# Nanobody substitutions against a MarR-type helix-turn-helix protein

A phenylalanine sits on a helix of the target, an HTH marR-type domain-containing protein from Actinomycetes, in a site that also includes an acidic loop and arginine-bearing strands. All structures and binding effects described here are predicted by computation, and none is measured in a laboratory.

Target sequence: MSHPRKNLDTLIHSPVRFSLMAALQNLEDVDFRFLAELLEVSDSTLSQSLTALSDAGLITIRKEPAGRRVRTWVGLTTEGKDAFARHLATLRAILDAGQETTPSAEPPERTTP

Starting nanobody: DVQLVESGGGLVQPGGSLRLSCAASGFTLNRYVTGWFRQAPGKEREFIGAIARLSDFTFYAISEKGRFTISRDNSKNTLYLQMNSLRPEDTAVYYCAKLERGNKPGREDFVYWGQGTLVTVSS

Predicted structure:
Amino acid sequence: MSHPRKNLDTLIHSPVRFSLMAALQNLEDVDFRFLAELLEVSDSTLSQSLTALSDAGLITIRKEPAGRRVRTWVGLTTEGKDAFARHLATLRAILDAGQETTPSAEPPERTTP
Amino acid sequence: DVQLVESGGGLVQPGGSLRLSCAASGFTLNRYVTGWFRQAPGKEREFIGAIARLSDFTFYAISEKGRFTISRDNSKNTLYLQMNSLRPEDTAVYYCAKLERGNKPGREDFVYWGQGTLVTVSS
């Protein structure tokens, strides 16, 4: 019998990498500088996290000239979107396993009046 | 023409609350990332937070620590900033801004700005 936690993606399941994937899931591409500010991490911590995710094929890193400097853009690959969706489903399964003795409740009334 | 007009600023006591509005014209608000910045006297313009296009996903700079909430009313084409537990260091001109395109935020890519509304927090 296999507990659902065994399906957690250990690369994604860290505070920084999880937050990074979550931010990218709701945005197309994010500038490296802005992403570091948003996630409240140092450039070195962000760079290490991006390298790990890029090596696994979950994100793209794209550099663009911007005058005399280079901007770094970060986005999810298709595999990254799929991997994050599977990770969220695994988290959901873990929650459900912790509530296995709770019978199904009548669906809430969500239709408009 | 793209226009953003902020309102709702004024004088408020420490610990007070204030809701700012940003009326948008020339574009459909929910089709772009839009958000709020502020600039205190003698300081650089500071990102507060934004709301993603076509969803209710909001994201905030760390300095706000959950005191501010961004919302959007698509029927009025208006963006809001609810500010609670205000402190004197929140005194600034508050700007509404629109991302140039898409869901691709970078600091330089907020290129459409309002004129700003002054918030003064003082005892």

That phenylalanine is F34, and its hydrophobic neighbours on the target are L27, V30 and L38. Each design makes one substitution in the parent, the best nanobody so far.

## P105K

What happens when lysine replaces this CDR3 proline? The design is predicted to bind far worse. P105 rests against target L27, V30 and F34, with a backbone hydrogen bond to D31, whereas the variant cannot be placed reliably. A charge probably suits this hydrophobic patch poorly.

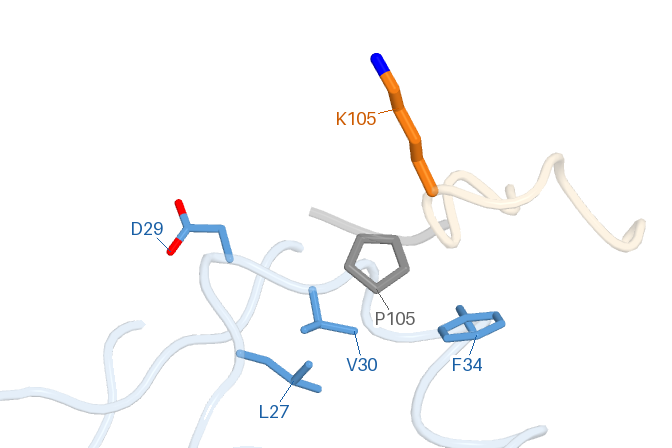
P105K, with the old side chain in gray, the new one in orange, and target L27, D29, V30 and F34 in blue. Only one of the repeated predictions is pictured each time, with dashes for its possible hydrogen bonds; the text counts only contacts that most of the models share.

## R31D

Does reversing a charge in CDR1 matter? R31D comes out ahead in the prediction and is carried forward. Neither side chain keeps a contact with the target. Elsewhere, binder S63 gains a backbone hydrogen bond to target E40 and binder R107 meets F34, while binder K104 loses its salt bridge to D29. Any benefit appears indirect.

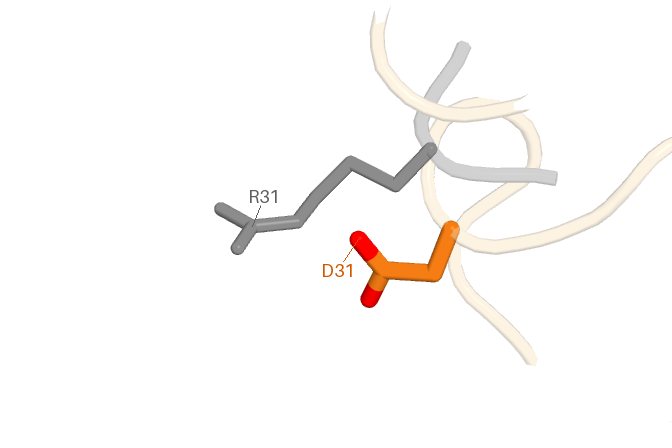
R31D, with no target residue near enough to draw.

## F110L

How does leucine compare with phenylalanine here in CDR3? The modelled interaction gets much weaker. F110 only grazes target F34, yet the variant has no dependable binding mode. So light a contact does not explain the loss, though the ring may help support the loop.

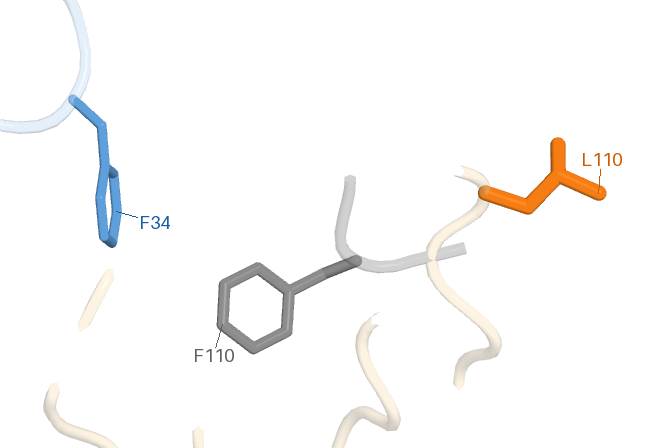
F110L overlaid on the parent's pose, beside target F34.

## E108W

What does tryptophan do in place of this CDR3 glutamate? It is expected to reduce affinity sharply. E108 forms salt bridges with target R69 and R71, and the variant yields no convincing complex. A bulky neutral ring presumably cannot replace that charge pairing.

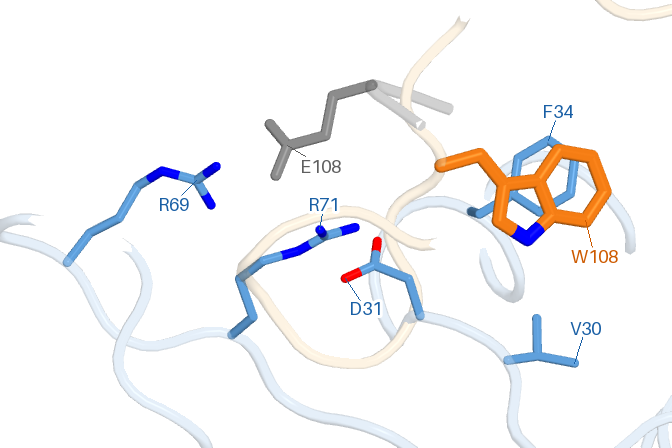
E108W overlaid on the parent's pose, with target D31, F34, R69 and R71.

## R107N

How does the design fare with asparagine for this CDR3 arginine? It comes out far behind in the prediction. R107 lies against target F34 and forms a salt bridge with E37; with asparagine, the binder's placement is uncertain. The short, neutral side chain likely lacks both the reach and the charge required.

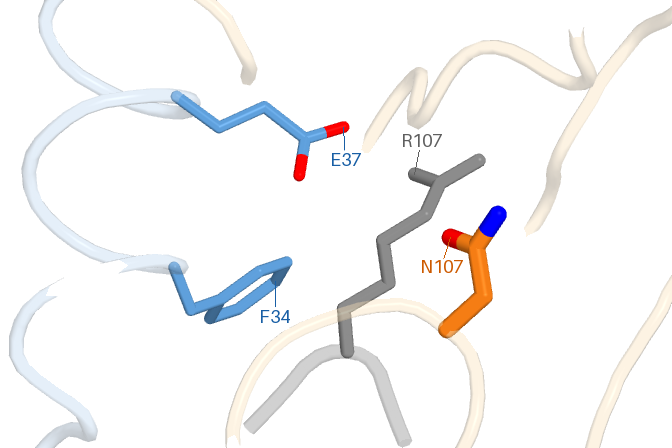
R107N on the parent's pose, with target F34 and E37.

## N103I

What follows when a CDR3 asparagine becomes isoleucine? Predicted binding is far worse. N103 touches target L27 and shares a backbone hydrogen bond with E28, while the variant's contacts cannot be assigned with confidence. Branching close to the backbone may disturb the loop's shape.

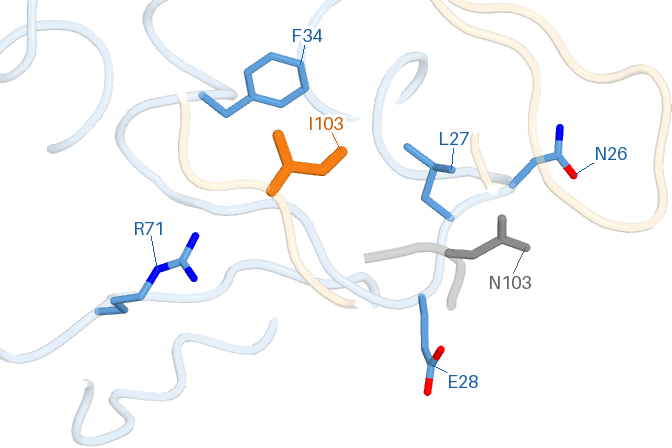
N103I on the parent's pose, with target N26, L27 and E28.

## K104L

What is the effect of leucine at this CDR3 lysine? The modelled interaction weakens greatly. K104 lies along target E28, D29 and W73, near the like charge of R62. Leucine would remove that repulsion, but it gives no reliable complex, suggesting that a positive charge beside the acidic loop is worth more.

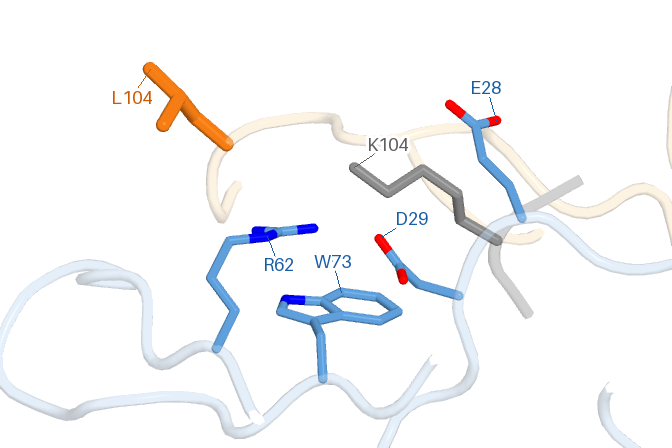
K104L on the parent's pose, with target E28, D29, R62 and W73.

## F59L

How does an aliphatic side chain serve at this CDR2 position? F59L is expected to reduce affinity greatly. F59 nestles against target L27 and L38, and with leucine the binder finds no settled position. Hydrophobicity alone seems insufficient, perhaps because it takes a broad ring to span these target leucines.

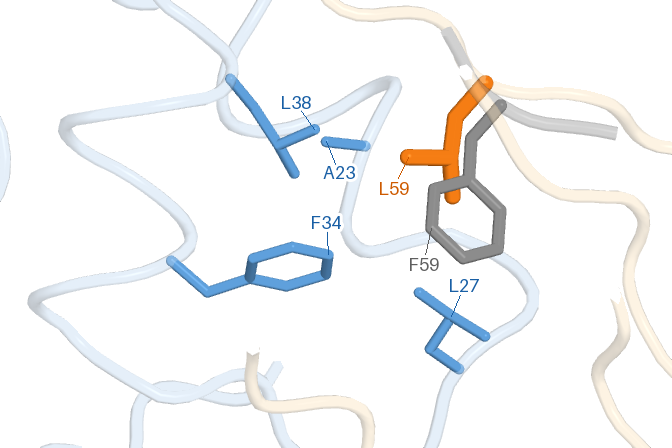
F59L, with target A23, L27, F34 and L38.

## N103S

What about a small polar residue at CDR3 position 103? Serine comes out far behind in the prediction. The parent's contacts with target L27 and E28 give way to an uncertain arrangement. Because serine is small and unbranched, bulk cannot be the whole explanation at this position.

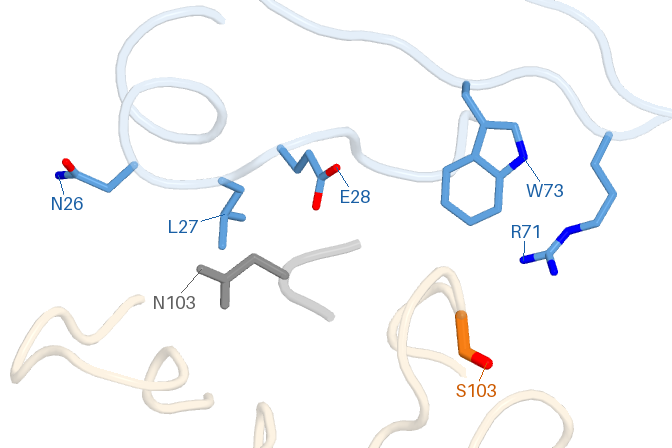
N103S on the parent's pose, with target N26, L27 and E28.

## N103Y

And an aromatic residue in the same place? Tyrosine is predicted to bind far worse, with no trustworthy fit to replace the contacts at target L27 and E28. Asparagine readily adopts unusual turn conformations, which could account for all three losses, although the contacts do not establish this.

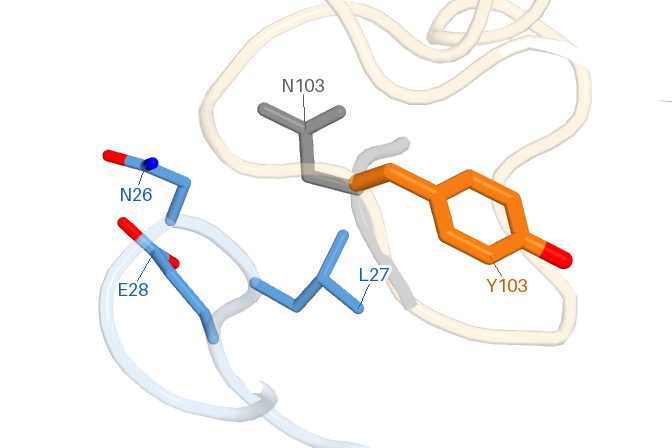
N103Y, with target N26, L27 and E28.

## F59V

Where does valine at CDR2 position 59 leave the design? It falls far behind in the prediction. No clear binding mode replaces the ring's contacts with target L27 and L38. Like leucine, valine probably covers too little of this surface.

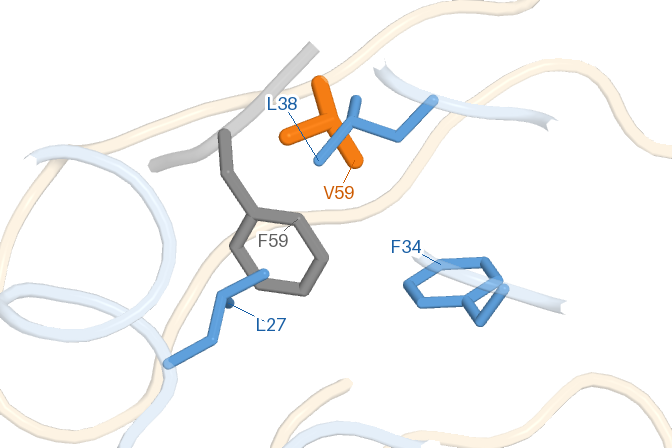
F59V, with target L27, F34 and L38.

## E108I

How does isoleucine perform at CDR3 position 108? The modelled interaction gets far weaker. The carboxylate that pairs with target R69 and R71 is gone, and the complex is poorly defined. As with tryptophan, the missing negative charge is a likely cause.

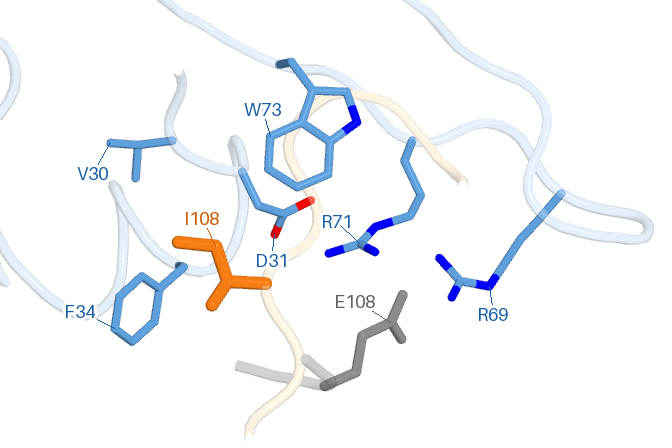
E108I on the parent's pose, with target D31, R69, R71 and W73.

## E108D

What if that position keeps its charge on a shorter side chain? Aspartate is predicted to bind worse. Glutamate reaches target R69 and R71, but D108 holds no lasting contact. The loss is milder than with the neutral replacements, so both charge and length appear to count.

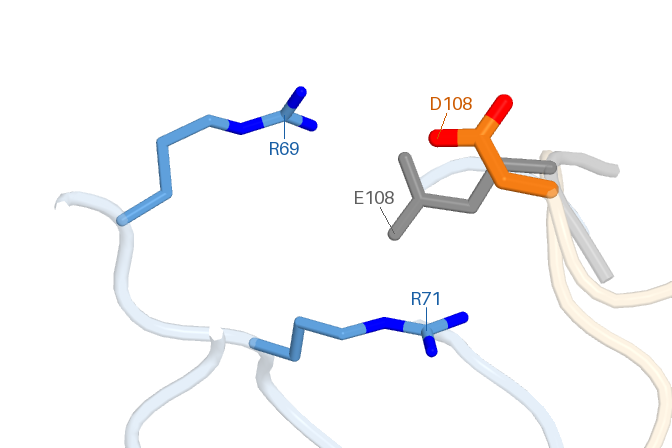
E108D, with target R69 and R71.

## K104Y

What does tyrosine bring to CDR3 position 104? A large drop in affinity is expected. Lysine fits alongside target E28, D29 and W73, whereas the variant cannot be positioned with any certainty. Tyrosine and leucine both trade a flexible cation for neutral bulk, which may be a poor match beside these acids.

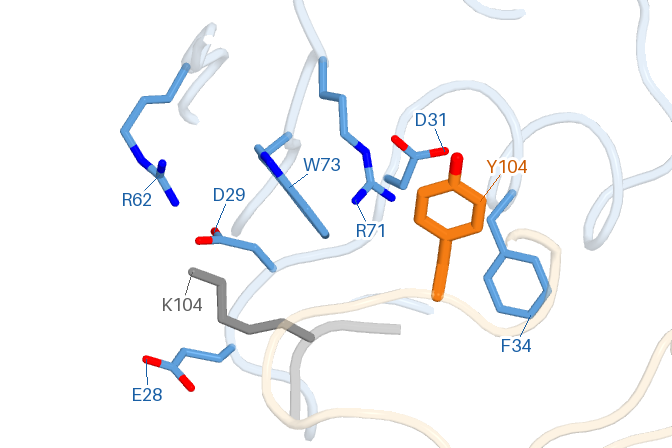
K104Y on the parent's pose, with target E28, D29, R62 and W73.

## P105I

How does isoleucine compare with the CDR3 proline? It is expected to enhance affinity greatly, and this design becomes the parent. I105 keeps the contacts with target L27, V30 and F34 and the backbone hydrogen bond to D31, and adds a backbone hydrogen bond to D29. Unlike proline, isoleucine has a backbone NH to donate, and unlike lysine it is nonpolar, a combination that plausibly explains the gain.

The surroundings shift too. Binder R53 and K104 gain salt bridges to target E28 and D29, respectively. Binder S63 loses its hydrogen bond to target E40, and binder N103 loses its L27 contact and its backbone bond to E28.

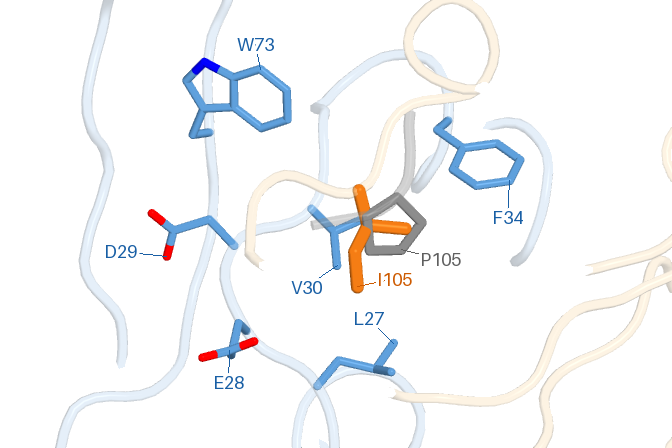
P105I, with target L27, D29, V30 and F34.

## R107Q

What changes with glutamine at CDR3 position 107? The design comes out behind in the prediction. Q107 still leans on target F34, but the salt bridge to E37 disappears, suggesting that arginine supplies useful charge as well as packing. Glutamine's length may explain why it costs less than asparagine, although their parents differ.

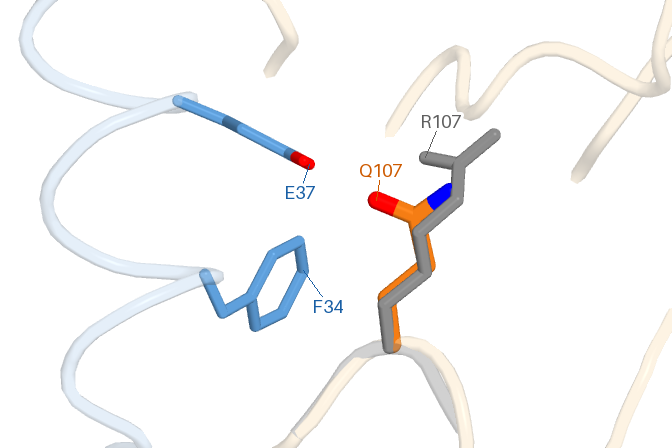
R107Q, with target F34 and E37.

## K104A

What results from trimming this CDR3 lysine to alanine? The modelled interaction gets weaker. A104 retains contact with target W73 but cannot form the salt bridge to D29. This again points to a role for the positive charge.

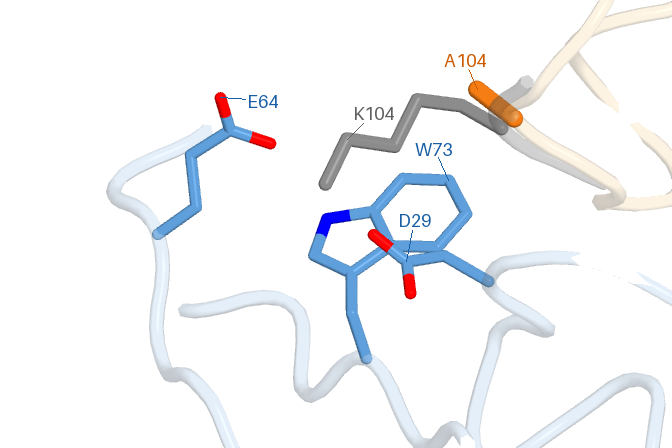
K104A, with target D29, E64 and W73.

## G102K

How does the design respond to lysine at CDR3 glycine 102? It is predicted to bind better, and the substitution is kept. Both residues merely brush target E28, although binder R53 now also rests against that glutamate. Extra positive charge near the acidic loop may help, but no new salt bridge accounts for the result.

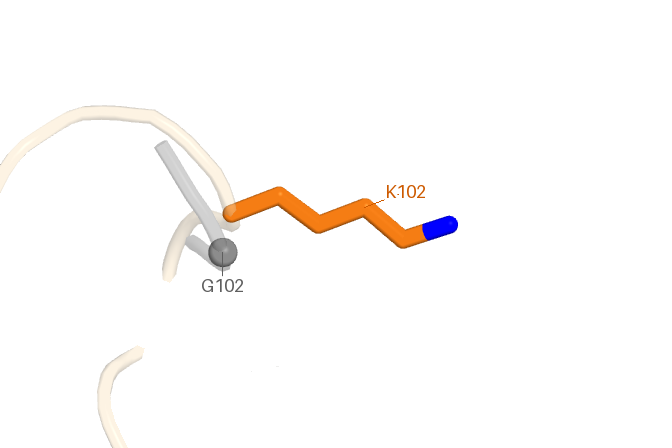
G102K, with no target residue close enough to show.

## G106K

What does the same substitution do at CDR3 glycine 106? It is expected to reduce affinity sharply. Glycine only skims target D31, F34, R71 and W73, while lysine presses against D31, R71 and W73 and brings its charge close to that of R71. Binder D109 loses its salt bridge to target R71, binder R101 loses its bridge to E64, and binder R53 stops packing against E28. Binder A61 gains a contact with target E37, but crowding and repulsion probably outweigh the added packing.

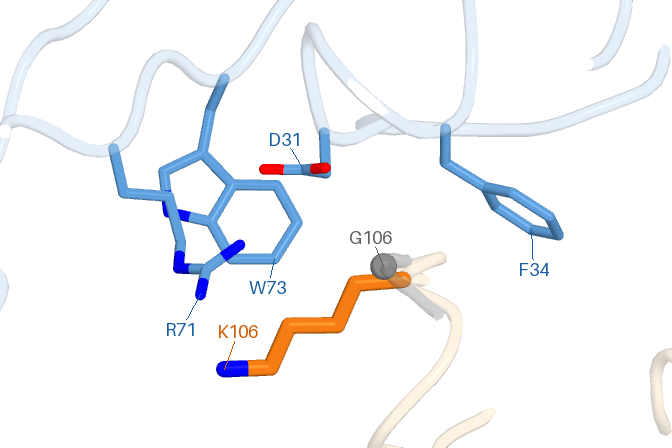
G106K, with target D31, F34, R71 and W73.

## R31D+G102K+P105I

The best design overall carries R31D+G102K+P105I. It is predicted to bind far better than the starting nanobody, and its interface is modelled with confidence.

Final nanobody: DVQLVESGGGLVQPGGSLRLSCAASGFTLNDYVTGWFRQAPGKEREFIGAIARLSDFTFYAISEKGRFTISRDNSKNTLYLQMNSLRPEDTAVYYCAKLERKNKIGREDFVYWGQGTLVTVSS

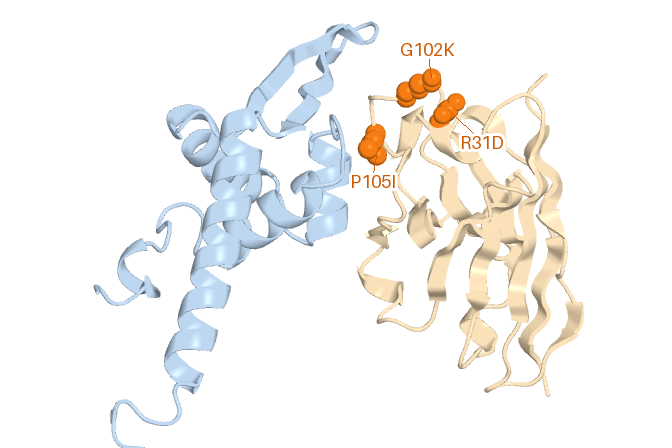
The final complex, with the target in pale blue, the binder in pale orange, and the side chains of R31D+G102K+P105I as orange spheres.

## What this target wants from a binder

The predictions favor hydrophobic cover for target L27, V30, F34 and L38. Binder I105 supplies it along with backbone hydrogen bonds to target D29 and D31, and phenylalanine is preferred at binder positions 59 and 110. Binder F47 and F57 also touch this patch, though neither is varied here.

Around the patch, the predictions favor long side chains of complementary charge: binder K104 for target D29, R107 for E37, and E108 for R69. Binder R53, R101 and D109 add modelled salt bridges whose importance is untested. Asparagine is preferred at binder position 103, while binder D31 and K102 seem to help indirectly.

The changes to avoid, on these predictions, are a positive charge at binder position 105, smaller aliphatic residues at 59 or 110, neutral or shortened replacements at 104, 107 and 108, and a large cation in place of G106 beside target R71.